# Designing an antibody Fv against a Bacillus SunI-like protein

The target is the sublancin immunity protein SunI-like PH domain-containing protein from an unclassified Bacillus.

Target sequence, possibly one domain of the protein: MTVEIMDNEDFIILKWQLSHIEIPKNDILSIKQDDTYAGDPSATVRLGFPYASTDRLLIETRHDKYLVFTNESPKFLRILQTEVK

Starting Fv, with heavy (HC) and light (LC) chains each numbered sequentially: VH: DVQLQESGPSLVKPSQTLSLTCSVTGDSVATTRQSWIRKFPGNRLEYMGYVLYEIFISYNPSLKSRISITRDTSKNQYYLDLNSVTTEDTATYYCANRLGEYWGQGTLVTVSA VL: DIVLTQSPATLSVTPGNSVSLSCRASQSVGSDLHWYQQKSHESPRLLIKFATQLMSGIPSRFSGSGSGTDFTLSINSVETEDFGMYFCQQLRKLPYTFGGGTKLEIK

Predicted starting complex, target first:
Amino acid sequence: MTVEIMDNEDFIILKWQLSHIEIPKNDILSIKQDDTYAGDPSATVRLGFPYASTDRLLIETRHDKYLVFTNESPKFLRILQTEVK
Amino acid sequence: DVQLQESGPSLVKPSQTLSLTCSVTGDSVATTRQSWIRKFPGNRLEYMGYVLYEIFISYNPSLKSRISITRDTSKNQYYLDLNSVTTEDTATYYCANRLGEYWGQGTLVTVSA
Amino acid sequence: DIVLTQSPATLSVTPGNSVSLSCRASQSVGSDLHWYQQKSHESPRLLIKFATQLMSGIPSRFSGSGSGTDFTLSINSVETEDFGMYFCQQLRKLPYTFGGGTKLEIK
Repeated sequence: MTVEIMDNEDFIILKWQLSHIEIPKNDILSIKQDDTYAGDPSATVRLGFPYASTDRLLIETRHDKYLVFTNESPKFLRILQTEVK
Repeated sequence: DVQLQESGPSLVKPSQTLSLTCSVTGDSVATTRQSWIRKFPGNRLEYMGYVLYEIFISYNPSLKSRISITRDTSKNQYYLDLNSVTTEDTATYYCANRLGEYWGQGTLVTVSA
Repeated sequence: DIVLTQSPATLSVTPGNSVSLSCRASQSVGSDLHWYQQKSHESPRLLIKFATQLMSGIPSRFSGSGSGTDFTLSINSVETEDFGMYFCQQLRKLPYTFGGGTKLEIK
């Protein structure tokens, strides 16, 4: 069980259990993998099971810093870097 | 400490493409939002646009048909291309990070015949 | 585009006195407003982010207030190093427009 990451035209969408978080793309300042032992302690929102995955995505926005425990982070980052033709 | 530095030609002829480079140290172009802003004679500032990953690029609508912001993550650089320039594009061009916490020193580009 | 109107255009002050600079937006920007200082031959320097949040390394004599459409930058006991241009910028809606600036000069 992992946090699901999706996007649409205007938002990045995080789904975890019953939680549904929409982050406007224009609010996002950085997206990167977090390799810290227990996750970046400066995060203001944490999603997912820290014991279920060592892969972590850190999404910094104008208002919050999201630490997302997900097995999908490397795949998602690769898609973000791929130009659509 | 984050540092940004603009480089490129100081003189461009009308109808040509203005091309600038921003070199970044202390921050990652690969994972963080990077912006271009320009200041016209007379102290008017204009936000030009930002890049964060290739699918998170956003431009000032007034420039939409002429502007391109790209990056080279292996060099930790990002770029401005402004096509079909006129004398009205004469300005000091700045690169800036994320929220505008750090700015480059600026480079004056004159568009003149 | 959201228009930011700064007033006054020029503000003359004797060092030691306090001043307030105004920025008014044509529509609500919430708290998404930054204040910059730009001295001659320098790049803009971010003083206040999100209307009220003082940036690290900026003297505490600077403060920001307001929300929505009316914003104020206050300088308590102006020092000679404070003279220069001051700009506001909204970050609510692209394009992220700037105000026309207020020049702070010695009286």

All structures and binding outcomes here are computed predictions, not laboratory measurements.

## 1. HC E54→D + HC F56→S + LC D32→Y

In CDR-H2, HC E54 rests against target E83, and HC F56 against I12, K25, I31 and L80. LC D32, in CDR-L1, forms a salt bridge with target R62.

As long as these changes are included, the binder is predicted to fall far short of the starting design, which remains our working design. No reliable binding arrangement emerges. Losing a large hydrophobic side chain and a charge pair together may be the cause.

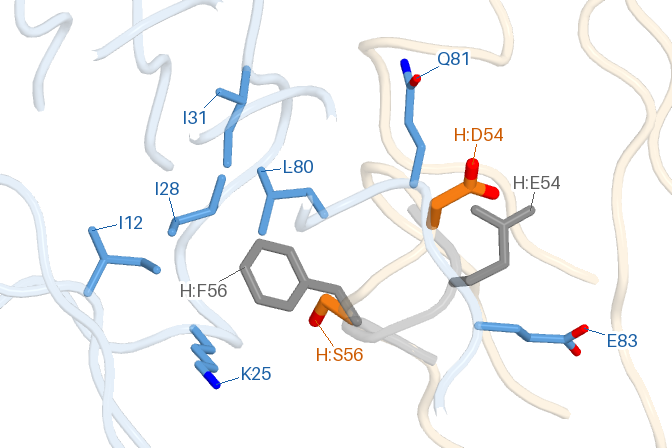
HC F56→S + HC E54→D overlaid on the earlier pose near target I12, L80 and E83, with old side chains gray, new ones orange and target residues blue. Dashes in these pictures mark polar contacts in a single prediction; the description keeps to bonds found in a majority of the models.

## 2. HC F56→L + LC L91→D

HC F56 lies against target I12, K25, I31 and L80. The backbone of LC L91, in CDR-L3, hydrogen-bonds to target R62.

In this mutant, predicted binding is stronger than in the working design, and both changes carry forward. HC L56 touches target K25 and I28, while LC D91 keeps the hydrogen bond and adds packing and a salt bridge with R62. That charge pairing plausibly helps, though neither change is tested alone.

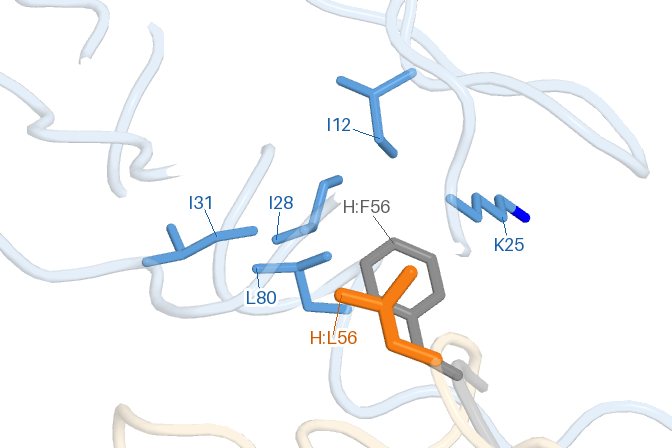
HC F56→L among target I12, K25, I28, I31 and L80.

## 3. HC L52→E + HC Y53→M

In CDR-H2, HC L52 grazes target I28 through I31. HC Y53 hydrogen-bonds to the target's I31 backbone and contacts I31 and L80.

The prediction is that this pair greatly weakens binding, so it is dropped. The mutant cannot be placed confidently. A carboxylate may suit this largely nonpolar stretch poorly, and methionine lacks tyrosine's hydroxyl.

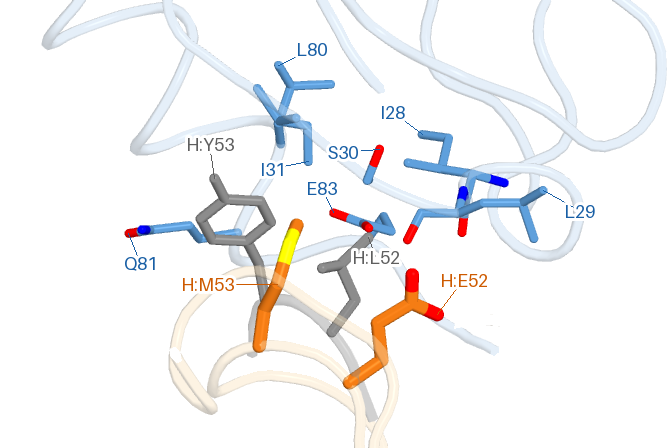
HC Y53→M + HC L52→E near target I28, I31 and L80.

## 4. HC R33→L + HC R98→N + LC R92→E

HC R33, in CDR-H1, hydrogen-bonds to the target backbone at N26, I28 and L29. HC R98, in CDR-H3, pairs with target E60, and LC R92 brushes R62.

This mutant should, by prediction, bind far less tightly than the working design, and is discarded. Its placement is uncertain, but leucine cannot donate arginine's side-chain hydrogen bonds, which may contribute.

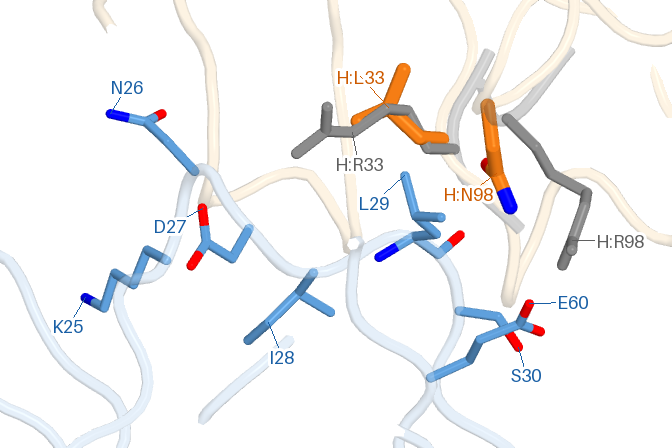
HC R33→L + HC R98→N overlaid on the earlier pose near target N26, I28 and E60.

## 5. HC L56→Y + LC D91→E

HC L56 touches target K25 and I28, and LC D91 forms a salt bridge with R62.

Computationally, this mutant binds much less favorably than the working design, which stands. HC Y56 contacts target K25 and L80 and hydrogen-bonds to the L80 backbone, but HC E54 loses its backbone bond there. LC E91 still touches target R62, without the salt bridge. Both longer side chains may disturb the local fit.

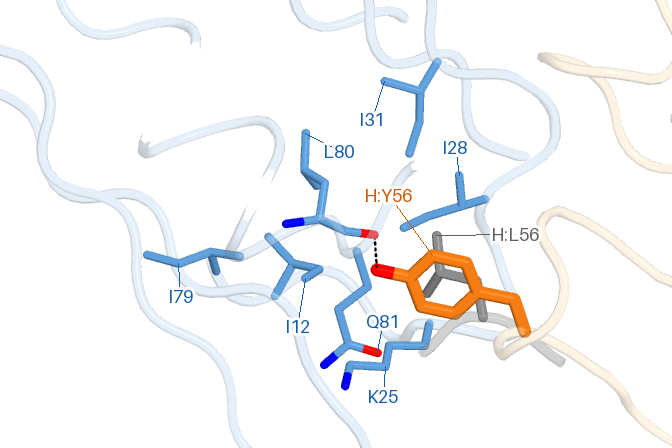
HC L56→Y near target K25, I28 and L80.

## 6. HC I55→R + HC R98→G

HC I55, in CDR-H2, sits against target D7, L80 and V84. HC R98 pairs with target E60.

With these changes included, the binder is expected to outbind the working design, and both are kept. HC R55 forms a salt bridge with target D7, adds hydrogen bonds with K25, I79 and T82, and lies along I79, L80 and V84. HC G98 gives up target E60 and only skims L29. Arginine's long stem and charged tip seem to suit this mixed surface well enough to outweigh that loss.

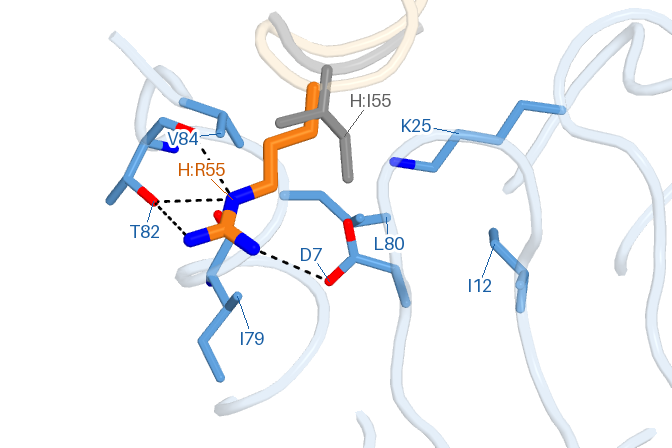
HC I55→R near target D7, I79, L80 and T82.

## 7. HC R55→E + HC G98→K + LC R92→N

HC R55 links target D7, I79 and T82. HC G98 and LC R92 lightly touch target L29 and R62, respectively.

In this mutant, modelled binding is far weaker, so nothing carries forward. HC E55 puts a negative charge beside target D7 and loses most of arginine's hydrogen bonds, the likely cause. HC K98 restores a salt bridge to target E60 without rescuing the mutant, and LC N92 stays peripheral.

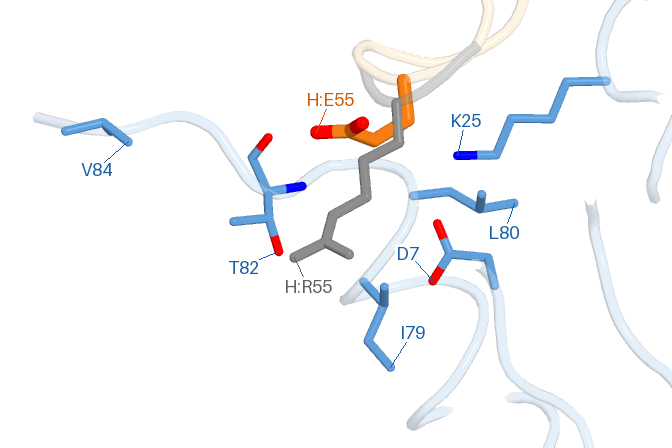
HC R55→E near target D7, L80 and T82.

## 8. HC L52→R + HC S58→N

HC L52 now contacts target I28, S30 and I31. HC S58, also in CDR-H2, just reaches target N26.

The expectation is that these changes sharply weaken binding, and they are set aside. There is no dependable model of the contacts, though a long, charged residue may fit poorly at HC 52.

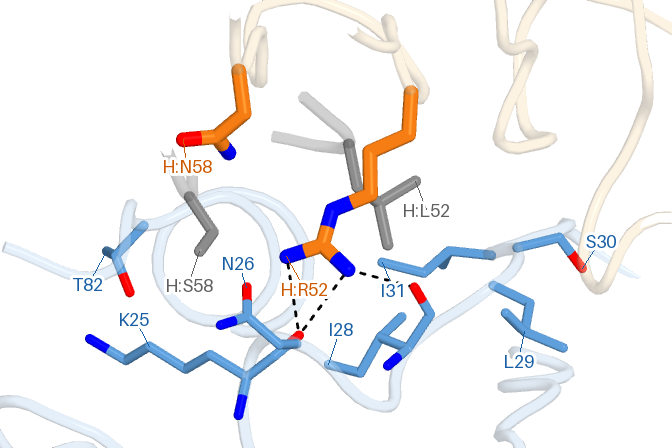
HC L52→R + HC S58→N near target N26, I28, S30 and I31.

## 9. HC R55→W + LC D91→Q

HC R55 and LC D91 form salt bridges with target D7 and R62, respectively.

This mutant is predicted to bind far less tightly than the working design, which is retained. No convincing pose appears. Both replacements are neutral, so losing two charge pairs is a reasonable explanation.

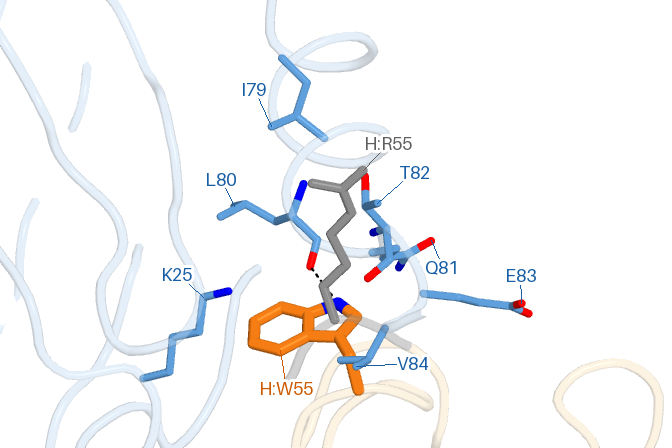
HC R55→W near target I79, L80, T82 and V84.

## 10. HC T32→N + LC L94→S

HC T32, in CDR-H1, skims target L29 and S30. LC L94, in CDR-L3, grazes target N26.

Computationally, this mutant binds comparably to the working design, which stays unchanged. HC N32 keeps the same light contacts, and LC S94 makes no lasting ones. Some contacts shift elsewhere, but both original side chains probably contribute little here.

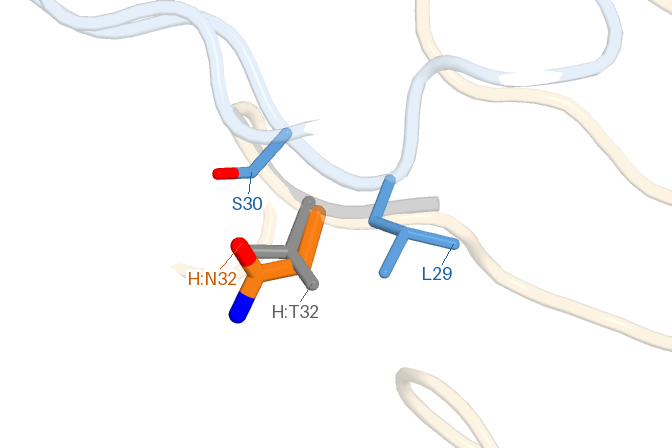
HC T32→N beside target L29 and S30.

## 11. HC Y53→F + HC R55→I

HC Y53 hydrogen-bonds to the target's I31 backbone and touches I31, L77, L80 and Q81. HC R55 engages target D7, I79 and T82.

As long as both changes are present, the binder is predicted to trail the working design badly, so neither is kept. HC F53 still meets target I31 and L80, and HC I55 meets L80, T82 and V84, but their polar bonds are gone. Hydrophobic contact alone appears a poor substitute.

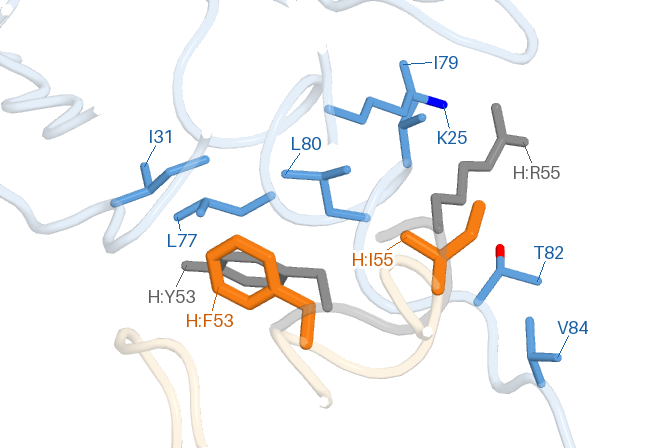
HC R55→I + HC Y53→F near target I31, L80, T82 and V84.

## 12. HC L56→W + LC D32→W

HC L56 nestles against target K25, I28 and L80, while LC D32 pairs with R62.

In this mutant, computed binding is much weaker, and the working design stands. The complex cannot be modelled confidently. Two bulky rings may crowd the interface, and a salt bridge is forfeited.

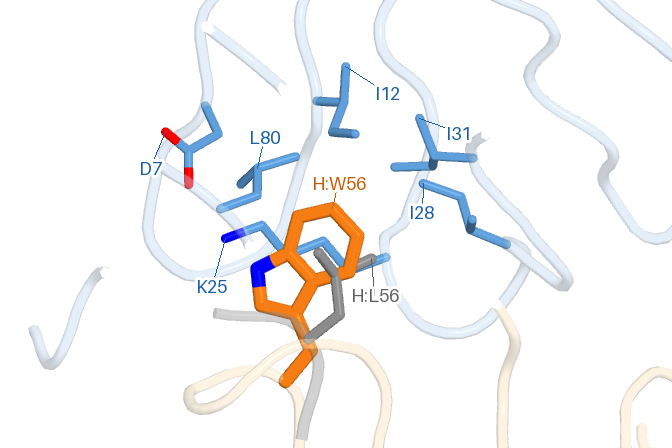
HC L56→W near target K25, I28 and L80.

## 13. HC Y50→A + LC D32→R

HC Y50, in CDR-H2, hydrogen-bonds to and rests on target N26. LC D32 pairs with target R62.

The prediction is that these changes weaken binding, so they are dropped. HC A50 loses steady contact. LC R32 finds a salt bridge with target D27 but sits near the positive R62. Repulsion and the lost N26 bond probably outweigh the new pairing.

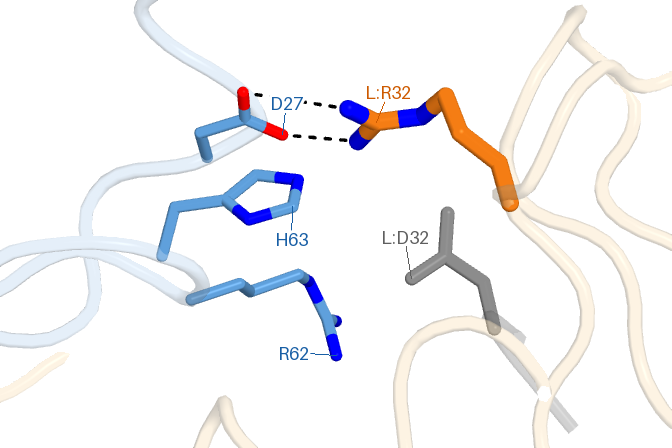
LC D32→R near target D27, R62 and H63.

## 14. HC R33→Y + HC L52→R + LC L94→I

HC R33 bonds to the target backbone at N26 and L29. HC L52 contacts target I28, S30 and I31, and LC L94 brushes N26.

This mutant is expected to bind far less tightly than the working design, and is discarded. It has no trustworthy pose. Earlier mutants altering HC 33 or HC 52 behave similarly, suggesting that both positions are sensitive, although neither is isolated.

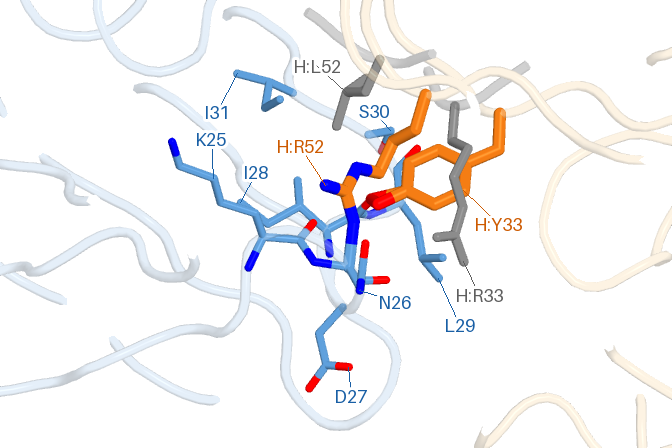
HC R33→Y + HC L52→R along target K25 through I31.

## 15. HC R33→F + HC Y53→G + HC L99→I

HC R33 and HC Y53 hydrogen-bond to the target backbone at N26 and I31, respectively. HC L99, in CDR-H3, skims target L29.

Computationally, this mutant binds much less favorably, and the working design remains. Its contacts cannot be assigned reliably, but removing two side chains that grip the target backbone is a plausible cause.

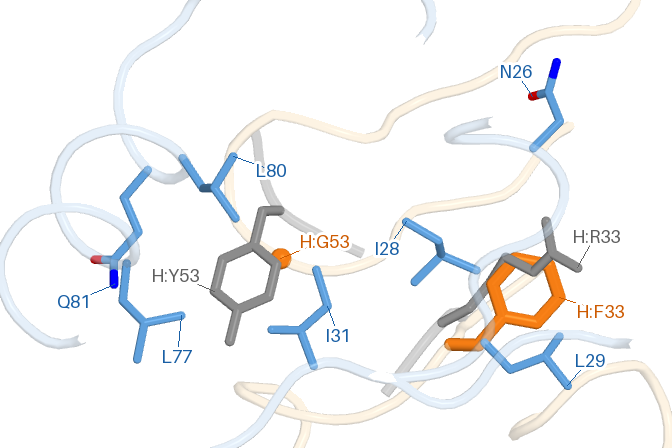
HC R33→F + HC Y53→G overlaid on the earlier pose near target N26, I31 and L80.

## 16. HC S58→G + HC L99→R + HC G100→L

HC S58 grazes target N26. In CDR-H3, HC L99 skims target L29, and HC G100 makes no consistent contact.

With these changes included, the binder is predicted to outbind the working design, and all three are kept. HC R99 leans on target L29 and forms a salt bridge with E60, while LC D32 and LC F50 gain contacts with H63. Recovering E60 with HC R55 intact may explain the gain. HC G58 and HC L100 make no steady target contacts, leaving their roles unexplained.

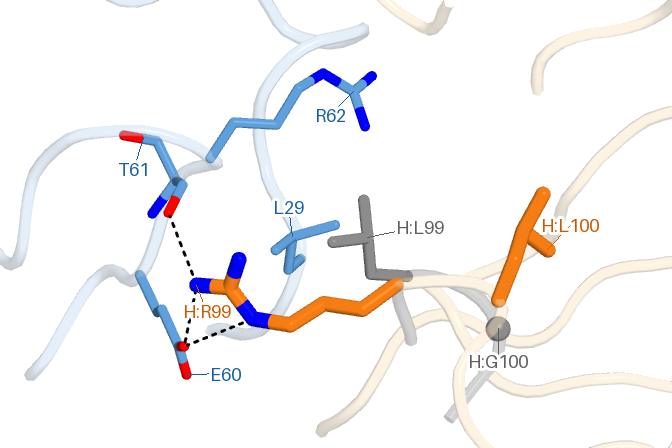
HC L99→R + HC G100→L near target L29, E60, T61 and R62.

## What this target wants from a binder

The best design overall is predicted to bind far better than the start. It carries HC I55→R + HC F56→L + HC S58→G + HC R98→G + HC L99→R + HC G100→L + LC L91→D.

Final sequence: VH: DVQLQESGPSLVKPSQTLSLTCSVTGDSVATTRQSWIRKFPGNRLEYMGYVLYERLIGYNPSLKSRISITRDTSKNQYYLDLNSVTTEDTATYYCANGRLEYWGQGTLVTVSA VL: DIVLTQSPATLSVTPGNSVSLSCRASQSVGSDLHWYQQKSHESPRLLIKFATQLMSGIPSRFSGSGSGTDFTLSINSVETEDFGMYFCQQDRKLPYTFGGGTKLEIK

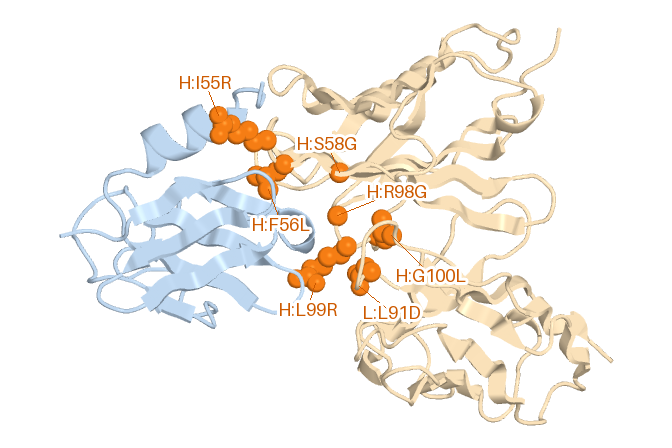
The final complex, with the target pale blue, the binder pale orange and side chains differing from the start as orange spheres.

Because every mutant combines changes, preferences at single positions are inferences. The predictions favor side chains that both pack and hydrogen-bond: arginine at HC 55 for target D7, I79 and T82, tyrosine at HC 53 for I31 and the helix around L80, and arginine at HC 33 with tyrosine at HC 50 around N26. Between them, moderately sized hydrophobic residues are favored, with leucine at HC 52 and HC 56.

They also favor complementary charge: arginine at HC 99 facing target E60, and aspartates at LC 32 and LC 91 near R62 and H63, although these aspartates end up making hydrogen bonds rather than salt bridges. HC 32 and LC 94 appear more tolerant.

The predictions argue against charge at HC 52, acidic or purely hydrophobic residues at HC 55, serine or large aromatics at HC 56, added positive charge at LC 32, and stripping the hydrogen-bonding groups from HC 33 and HC 53.